Minibinder variants against phosphopantetheine adenylyltransferase

The target is bacterial phosphopantetheine adenylyltransferase.

Target sequence: MRRGVYAGSFDPVTNGHLWMIEHGVRLFDEMIVAIGENPDKRYTFSVEERVAMLRETTAHLTNLRVEIFENRFLVDYAREESADYILRGIREAADYEFERKMRYVNADLAPHIDTVFLMPPREIAEISSTMVKGLVGPGNWESVVCQYVPQPVFERLLAWRQSQPR

Starting binder: GIVIEIRLRVYIESVDKTVTVTVRVKIDEREKIDAFVWIFDLDGKRILVVVIVKTRIDDDGKIHIRVRVSVWESHDPQQLLLLYQR

The predicted pose of the binder on its target:
């Protein structure tokens, strides 16, 4: 069995993450979407909300599970879950240099776990949780943001906007 | 077993500062990998110092020690998440 781990904050999950997840589930027999939880970091959405959005967004996929990890190296988590691969996206040359440095640390810690890279199409590669959250607010943001996120996420962004102070 | 202490002065080029980190490693297995992480907030940057110590005892009983240090800098906390989740 080949098992891959795809990690992130998913605060919230975007169509960029979804592209990676949908393509990743075709590469592996099982995929873990791993939410990294840092207690010192502020998130827009609670870990429970992020799990819910991920599960709703990926409900059509049968060989995938959503998990939370904290207080460890990602590669140690992957080893504990008996994963063979860490899945990553590459958008530009700077991503490669960061990932190469990380690969050397990961190889020292868990030499049996390989990193698999996918290169999303340009339109997908530019989507991030930060970009999406930055678009919420002025004007007709709904028609713009809905293009970048799954429907369960869009619904939570609407609620989040209503909770923001002016 | 034998305990070694390694004190490292690590230069962080982006902020032109040196930090000192100390690790203690117990040599109680024929092969062992130990990892240590420090997090610094310097000049508005989140800095991780990762120290990996590999120890091996060969068939003659000789102890081999390898130390690797890496420094990670990012204004984007999501990049650091991919290495270490605290």
């Amino acid at each position: 069995m080949r098992r891959g781990v795809y990690a992130g904050s998913f605060d919230p999950v975007t169509n960029g993450h979804l592209w990676m997840i949908e393509h990743g589930v075709r590469l592996f027999d099982e995929m873990i979407v791993a939410i990294g939880e840092n207690p010192d970091k502020r998130y827009t959405f609670s870990v429970e909300e992020r799990v819910a959005m991920l599960r709703e967004t990926t409900a059509h996929l049968t060989n995938l599970r959503v998990e939370i990890f904290e207080n460890r190296f990602l590669v140690d988590y992957a080893r504990e879950e008996s994963a063979d691969y860490i899945l990553r996206g590459i958008r530009e040359a700077a991503d490669y240099e960061f990932e190469r440095k990380m690969r050397y640390v990961n190889a020292d810690l868990a030499p049996h776990i390989d990193t698999v890279f996918l290169m999303p199409p340009r339109e997908i590669a530019e989507i991030s949780s930060t970009m999406v959250k930055g678009l919420v607010g002025p004007g007709n943001w709904e028609s713009v943001v809905c293009q970048y996120v799954p429907q369960p996420v869009f619904e939570r962004l609407l609620a989040w906007r209503q909770s923001q102070p002016r | 077993g034998i305990v070694i202490e390694i004190r490292l002065r690590v230069y962080i080029e982006s902020v032109d500062k040196t930090v000192t980190v100390t690790v203690r490693v117990k040599i109680d297995e024929r092969e062992k990998i130990d990892a240590f992480v420090w997090i610094f907030d310097l000049d508005g940057k989140r800095i991780l110092v990762v120290v990996i110590v590999k120890t091996r005892i060969d068939d003659d009983g000789k102890i081999h020690i390898r130390v690797r240090v890496s420094v990670w800098e990012s204004h984007d906390p999501q990049q650091l998440l991919l290495l270490y989740q605290r």

All structures and effects on binding described here are computed estimates, untested by experiment.

What happens to binding if we go with A35I? It is predicted to weaken, so the starting design remains the baseline. The mutation enlarges a side chain in the binder's third strand, but neither version docks convincingly, leaving no contacts to explain the result.

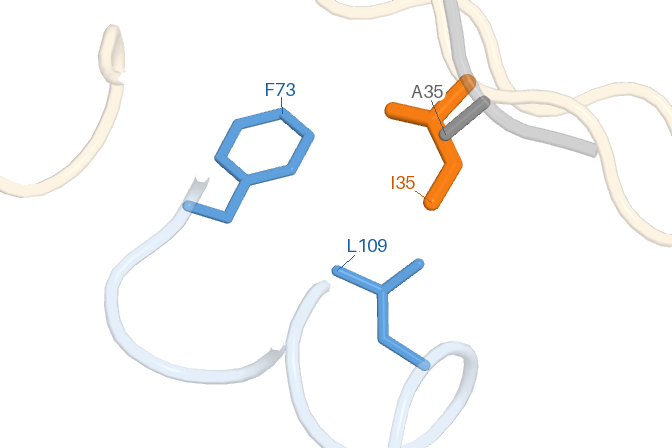
A35I near target F73 and L109, with the old side chain gray, the new one orange and target residues blue. Each close-up shows one of several predicted models, with close polar atoms joined by dashes; the text follows the consensus of the predictions, so the two can differ.

Does the R86Q variant outperform the baseline? No, it is predicted to underperform. The binder's last residue loses its positive side-chain charge, but with both binding modes uncertain, the cause is unclear.

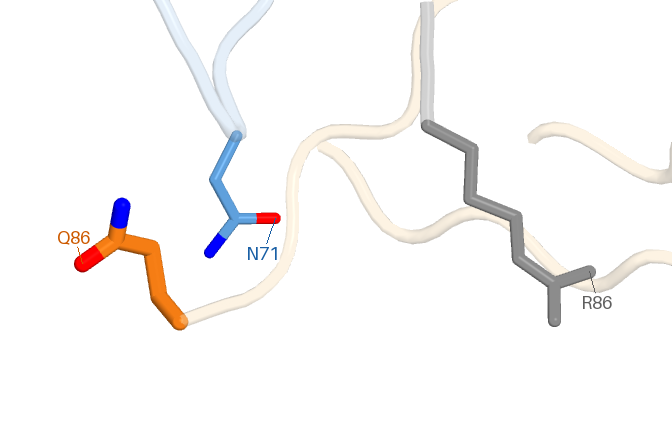
R86Q near target N71, with the old binder laid onto the new pose.

How does L82G/Q85A fare against the target? It fares better in the prediction and becomes the baseline. The binder now adopts a well-defined pose. G82, in its helix, makes a backbone hydrogen bond to target N106, while A85, in the tail, rests against target F69 and pairs its backbone with those of N71 and R72. Smaller side chains may let this segment approach closely, though neither mutation can be credited alone.

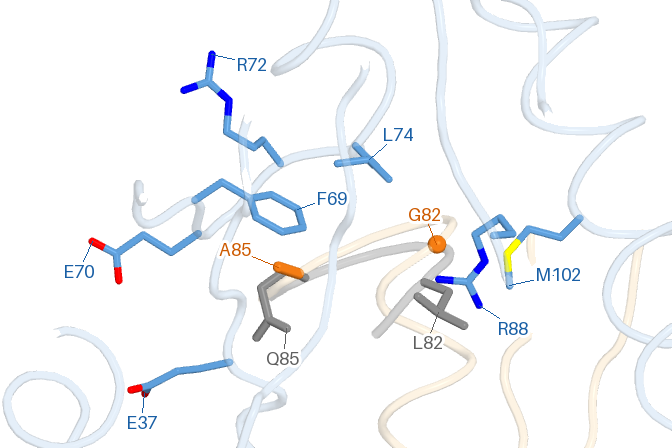
L82G/Q85A among target F69, R72, L74, R88 and M102.

Does G82Q/L83G make the association less stable? Yes, it is predicted to be far less stable, and the defined pose disappears. In the baseline, binder G82 bonds to target N106, and binder L83 nestles among target F73, M102 and V105 while bonding to the L74 backbone. Crowding at 82, lost hydrophobic contact at 83, or both could be responsible.

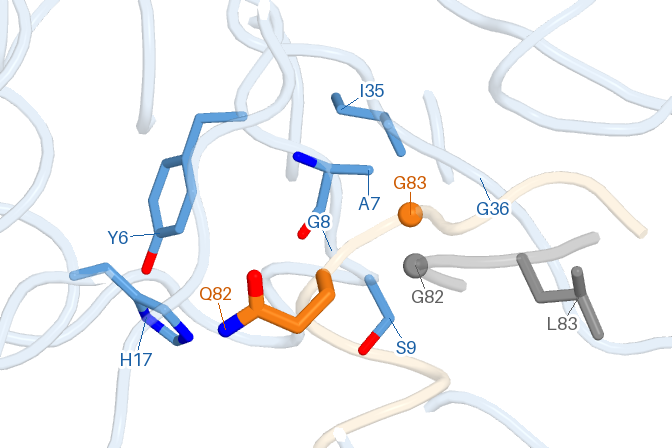
G82Q/L83G laid onto the earlier pose, near target A7, G8, S9 and G36.

Could L83K weaken the interaction? Yes, it is expected to weaken it greatly, and again no reliable pose remains. Lysine puts a charge where leucine meets the nonpolar target residues F73, M102 and V105, which suggests that this site needs a hydrophobic anchor.

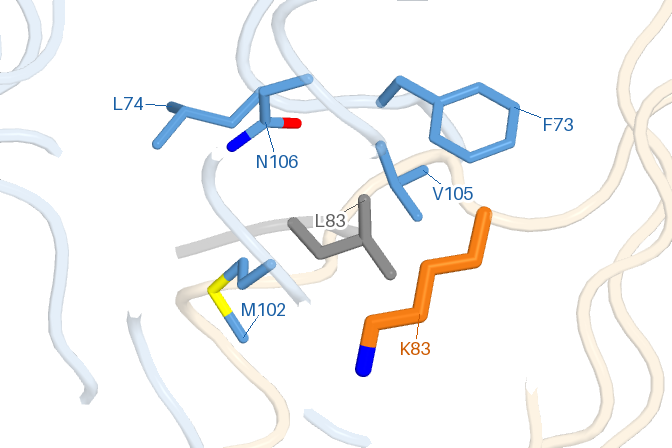
L83K laid onto the earlier pose, beside target F73, L74, M102 and V105.

What happens with W72M? Predicted binding improves, and the mutation is kept. In the binder's fifth strand, methionine retains tryptophan's contacts with target F98, K101 and M102 but gives up V105. Binder L48 now reaches target F98 and binder D76 forms a salt bridge with target R91, although other contacts go, including the bridge from binder K54 to target D108. A slimmer, flexible side chain may let the binder settle better against this target helix.

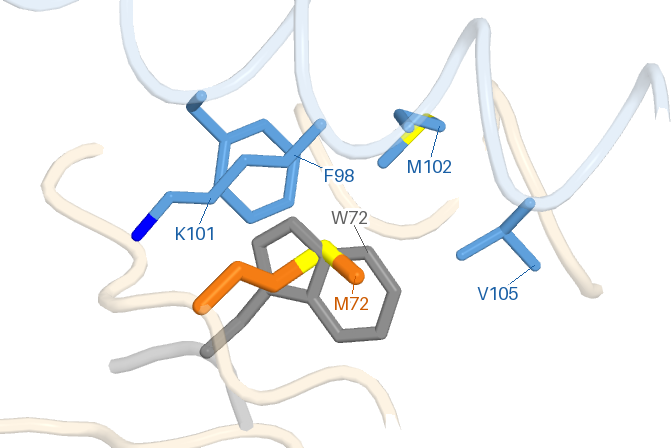
W72M against target F98, K101, M102 and V105.

Is it fair to say that K54R outperforms the baseline? No, its computed performance is on par, and lysine stays. In the fourth strand, lysine only grazes target D108, whereas arginine hydrogen-bonds to its backbone. That bond apparently adds little.

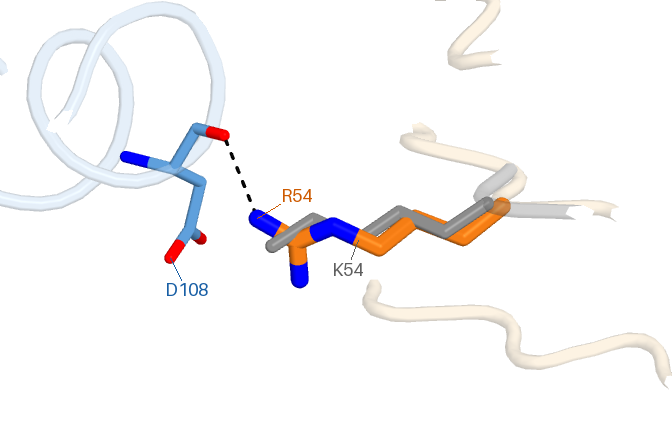
K54R beside target D108.

How does Q79V compare with the baseline? It is predicted to fare worse. This helix position keeps its backbone bond to target R88 and its contact with F98, but binder P77 and L80 lose their hold on target N38. Valine, branched close to the backbone, suits helices poorly and may shift its neighbors.

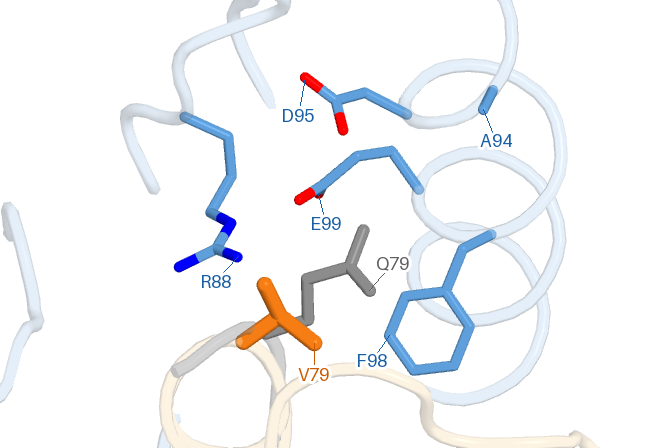
Q79V near target R88, D95 and F98.

Does G82S destabilize the association? No, modeled stability is about the same, so glycine stays. Serine preserves the backbone bond to target N106, adds hydrogen bonds to R88 and E99, and touches M102, while binder V37 loses target F73. There seems to be room for a small side chain, though the cost of stripping water from it may offset the new bonds.

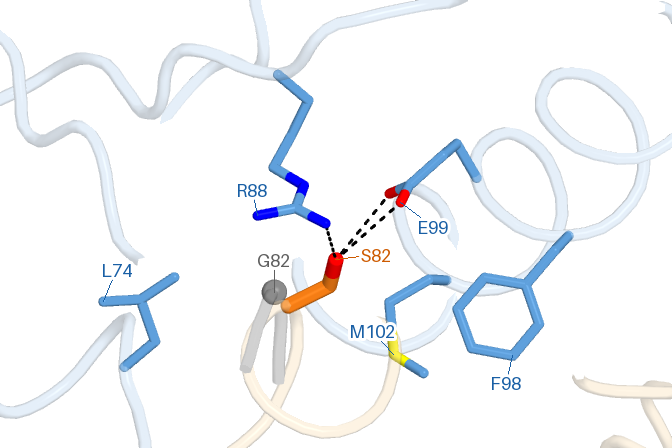
G82S among target R88, E99 and M102.

Could L80I weaken the interaction? That is unlikely; it is expected to stay similar, and the baseline stands. Leucine in the binder's helix lies against target N38, while isoleucine only brushes N38 and F98, suggesting that a snug fit here matters little.

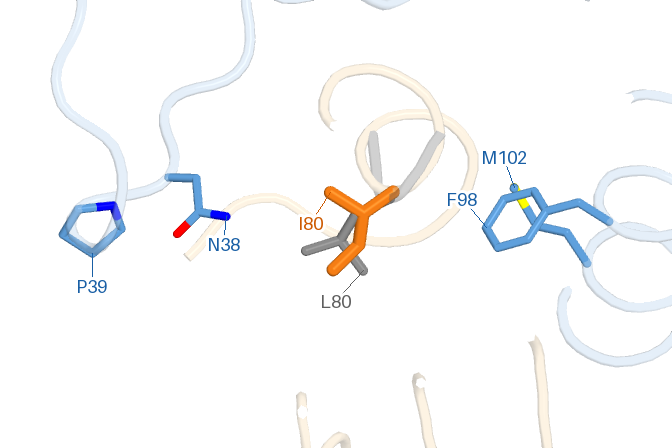
L80I near target N38, P39 and F98.

What does I52F do to binding? It gets weaker in the prediction. Both side chains reach from the fourth strand to target V105, D108 and L109, so the contacts do not explain the loss. The rigid ring may simply fit less comfortably.

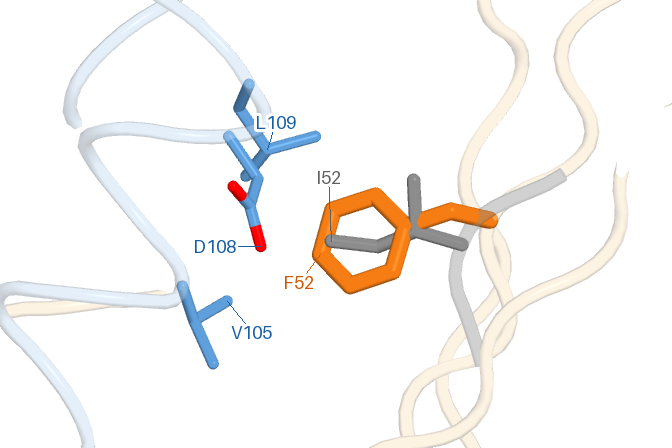
I52F against target V105, D108 and L109.

Would A35F outperform the baseline? No, it is predicted to fall far short. Phenylalanine keeps alanine's contact with target F73 and adds L109, but binder M72 loses target M102. Since isoleucine also does worse here, albeit in an earlier background, position 35 probably needs to stay small.

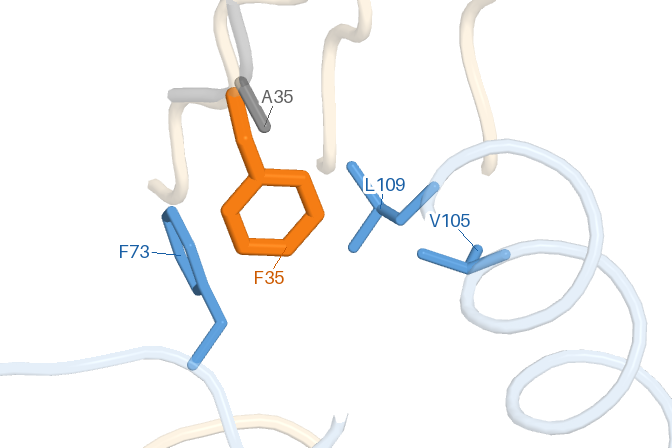
A35F beside target F73, V105 and L109.

How does S70Y fare? It is predicted to fare better and joins the baseline. Serine in the fifth strand scarcely reaches target V105, whereas tyrosine lies against Y104 and V105 and hydrogen-bonds to D108. Its ring and hydroxyl seem to suit this partly nonpolar, partly charged surface. Elsewhere, binder A35 gains target L109, while binder R68 and M72 lose packing against target D108 and M102, respectively.

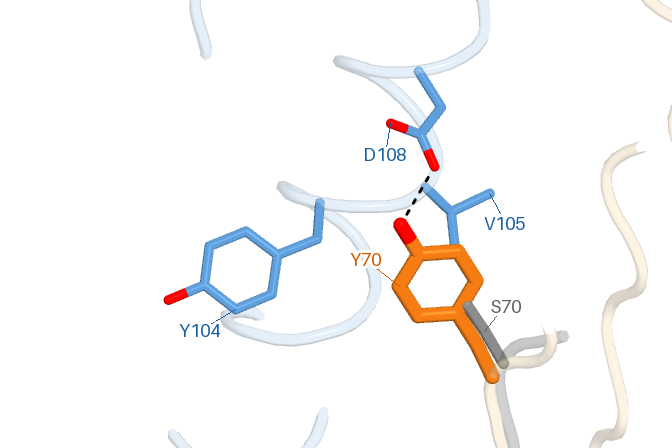
S70Y against target Y104, V105 and D108.

Does Q78D make the complex less stable? No, the modeled association becomes more stable, and the mutation is carried forward. Glutamine in the binder's helix offers only a hydrogen bond to target S9. Aspartate bonds to both the side chain and backbone of S9 and forms a salt bridge with target K41, so its negative charge likely suits these loops.

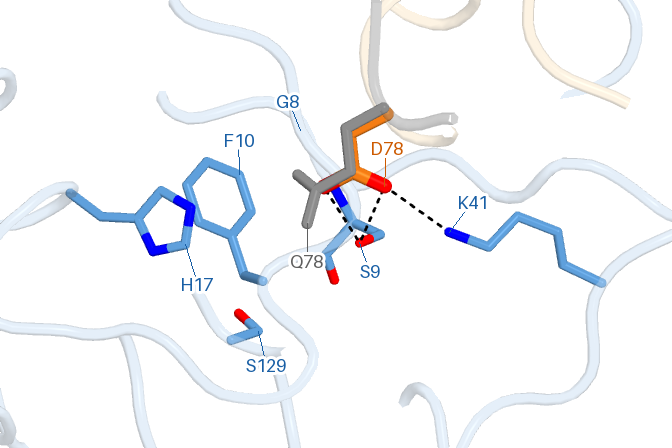
Q78D near target G8, S9 and K41.

Could S74I weaken the interaction? Probably not; it is predicted to strengthen it, and the variant becomes the baseline. The contacts give no clear reason, as isoleucine in this binder loop touches target F98 less than serine does. Binder R46 gains a salt bridge with target D40, but binder H75, D76 and D78 lose their links to target A94, R91 and the S9 backbone, respectively.

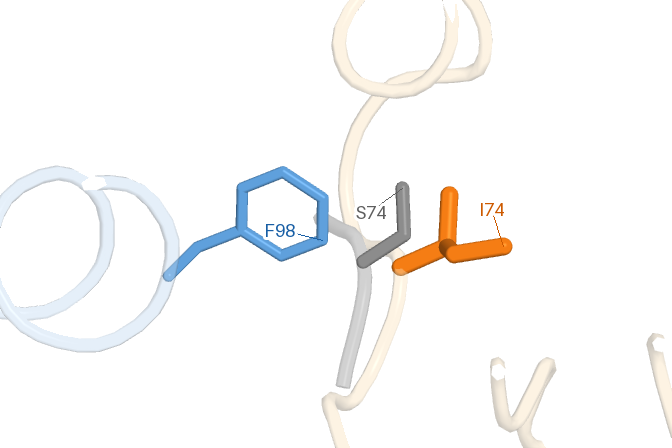
S74I beside target F98.

What happens if we go with Y84L? Predicted binding gets weaker. This tail residue trades target F73 for P39. The links lost with S74I return, but binder D78 loses its salt bridge to target K41, and binder G82 and L83 lose their backbone bonds to target N106 and L74. Contact with F73 may help hold the whole segment in place.

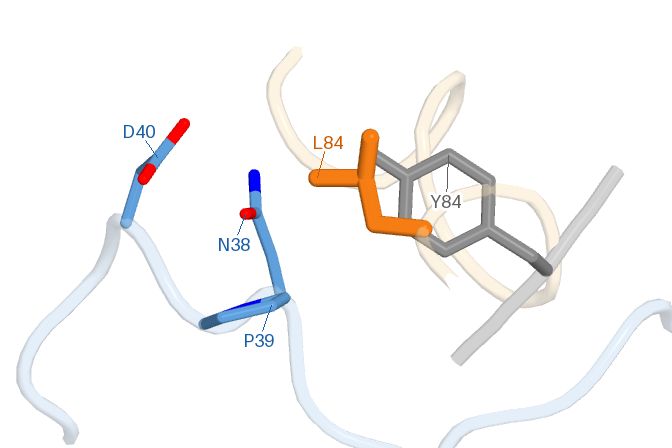
Y84L near target N38, P39 and D40, with the old binder laid onto the new pose.

Is it accurate to say that Y84R outperforms the baseline? No, the two are predicted to be on par, and tyrosine stays. Arginine still leans against target F73, which suggests that a long side chain with a flat end can stand in for the ring.

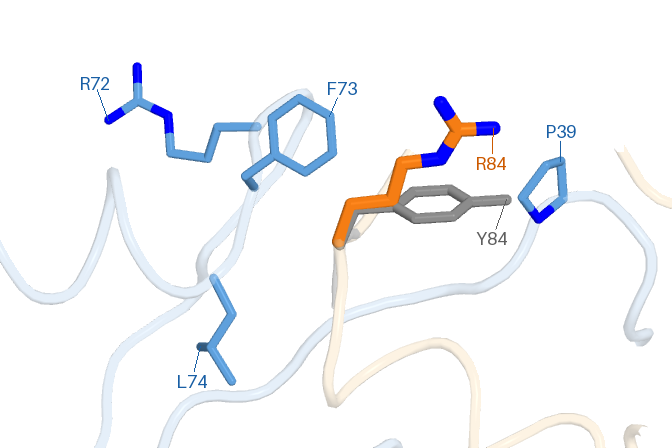
Y84R near target P39, R72 and F73.

How does Q79Y fare against the target? It fares worse in the prediction. Tyrosine keeps the contact with target F98 and adds hydrogen bonds to R91 and D95, plus a backbone bond to R88. However, binder I33, M72 and A85 lose target D108, M102 and G36, respectively. As with valine, replacing glutamine seems to disturb the fit elsewhere.

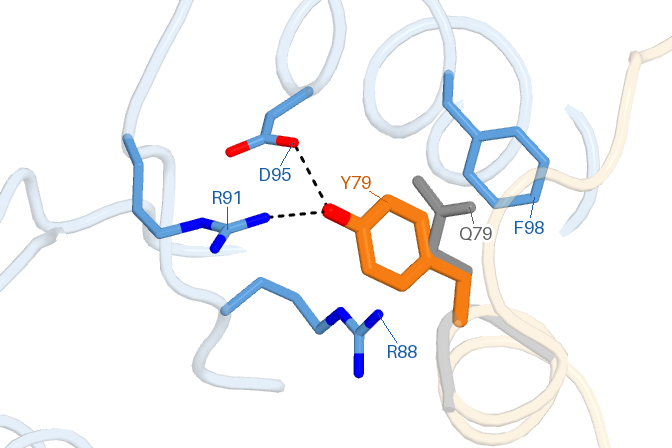
Q79Y among target R88, R91, D95 and F98.

Which design comes out best overall? It is S70Y/W72M/S74I/Q78D/L82G/Q85A, which has a confidently modeled interface and is predicted to bind far better than the start.

Final binder: GIVIEIRLRVYIESVDKTVTVTVRVKIDEREKIDAFVWIFDLDGKRILVVVIVKTRIDDDGKIHIRVRVYVMEIHDPDQLLGLYAR

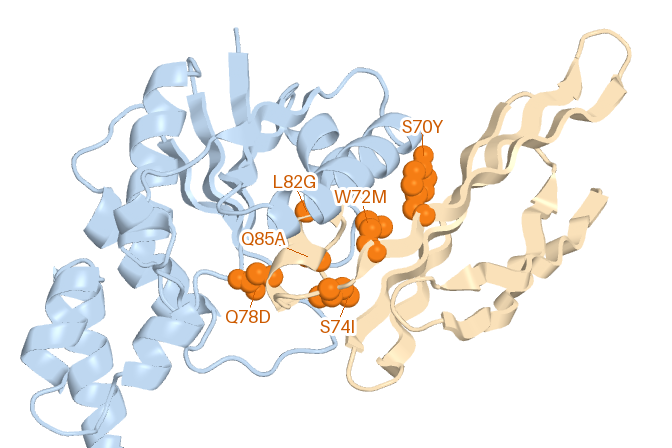
The final complex, with the target pale blue, the binder pale orange and side chains that differ from the start as orange spheres.

What does this target want from a binder? The predictions favor a helix and tail that lie close enough to hydrogen-bond through their backbone. That goes with small residues at binder positions 82 (glycine or serine) and 85 (alanine, tested only alongside L82G), a hydrophobic leucine at 83 against target F73 and M102, and tyrosine or arginine at 84 against F73. They also favor aspartate at binder position 78, facing target S9 and K41, and glutamine at 79.

Along the target's helical surface from F98 to L109, they favor a flexible methionine at binder position 72 and tyrosine at 70, with isoleucine at 74 helping for less clear reasons. They argue against bulk at 35, phenylalanine at 52, valine or tyrosine at 79, lysine at 83 and leucine at 84. Extra contacts at a single position do not reliably improve predicted binding, especially when others are lost across the interface.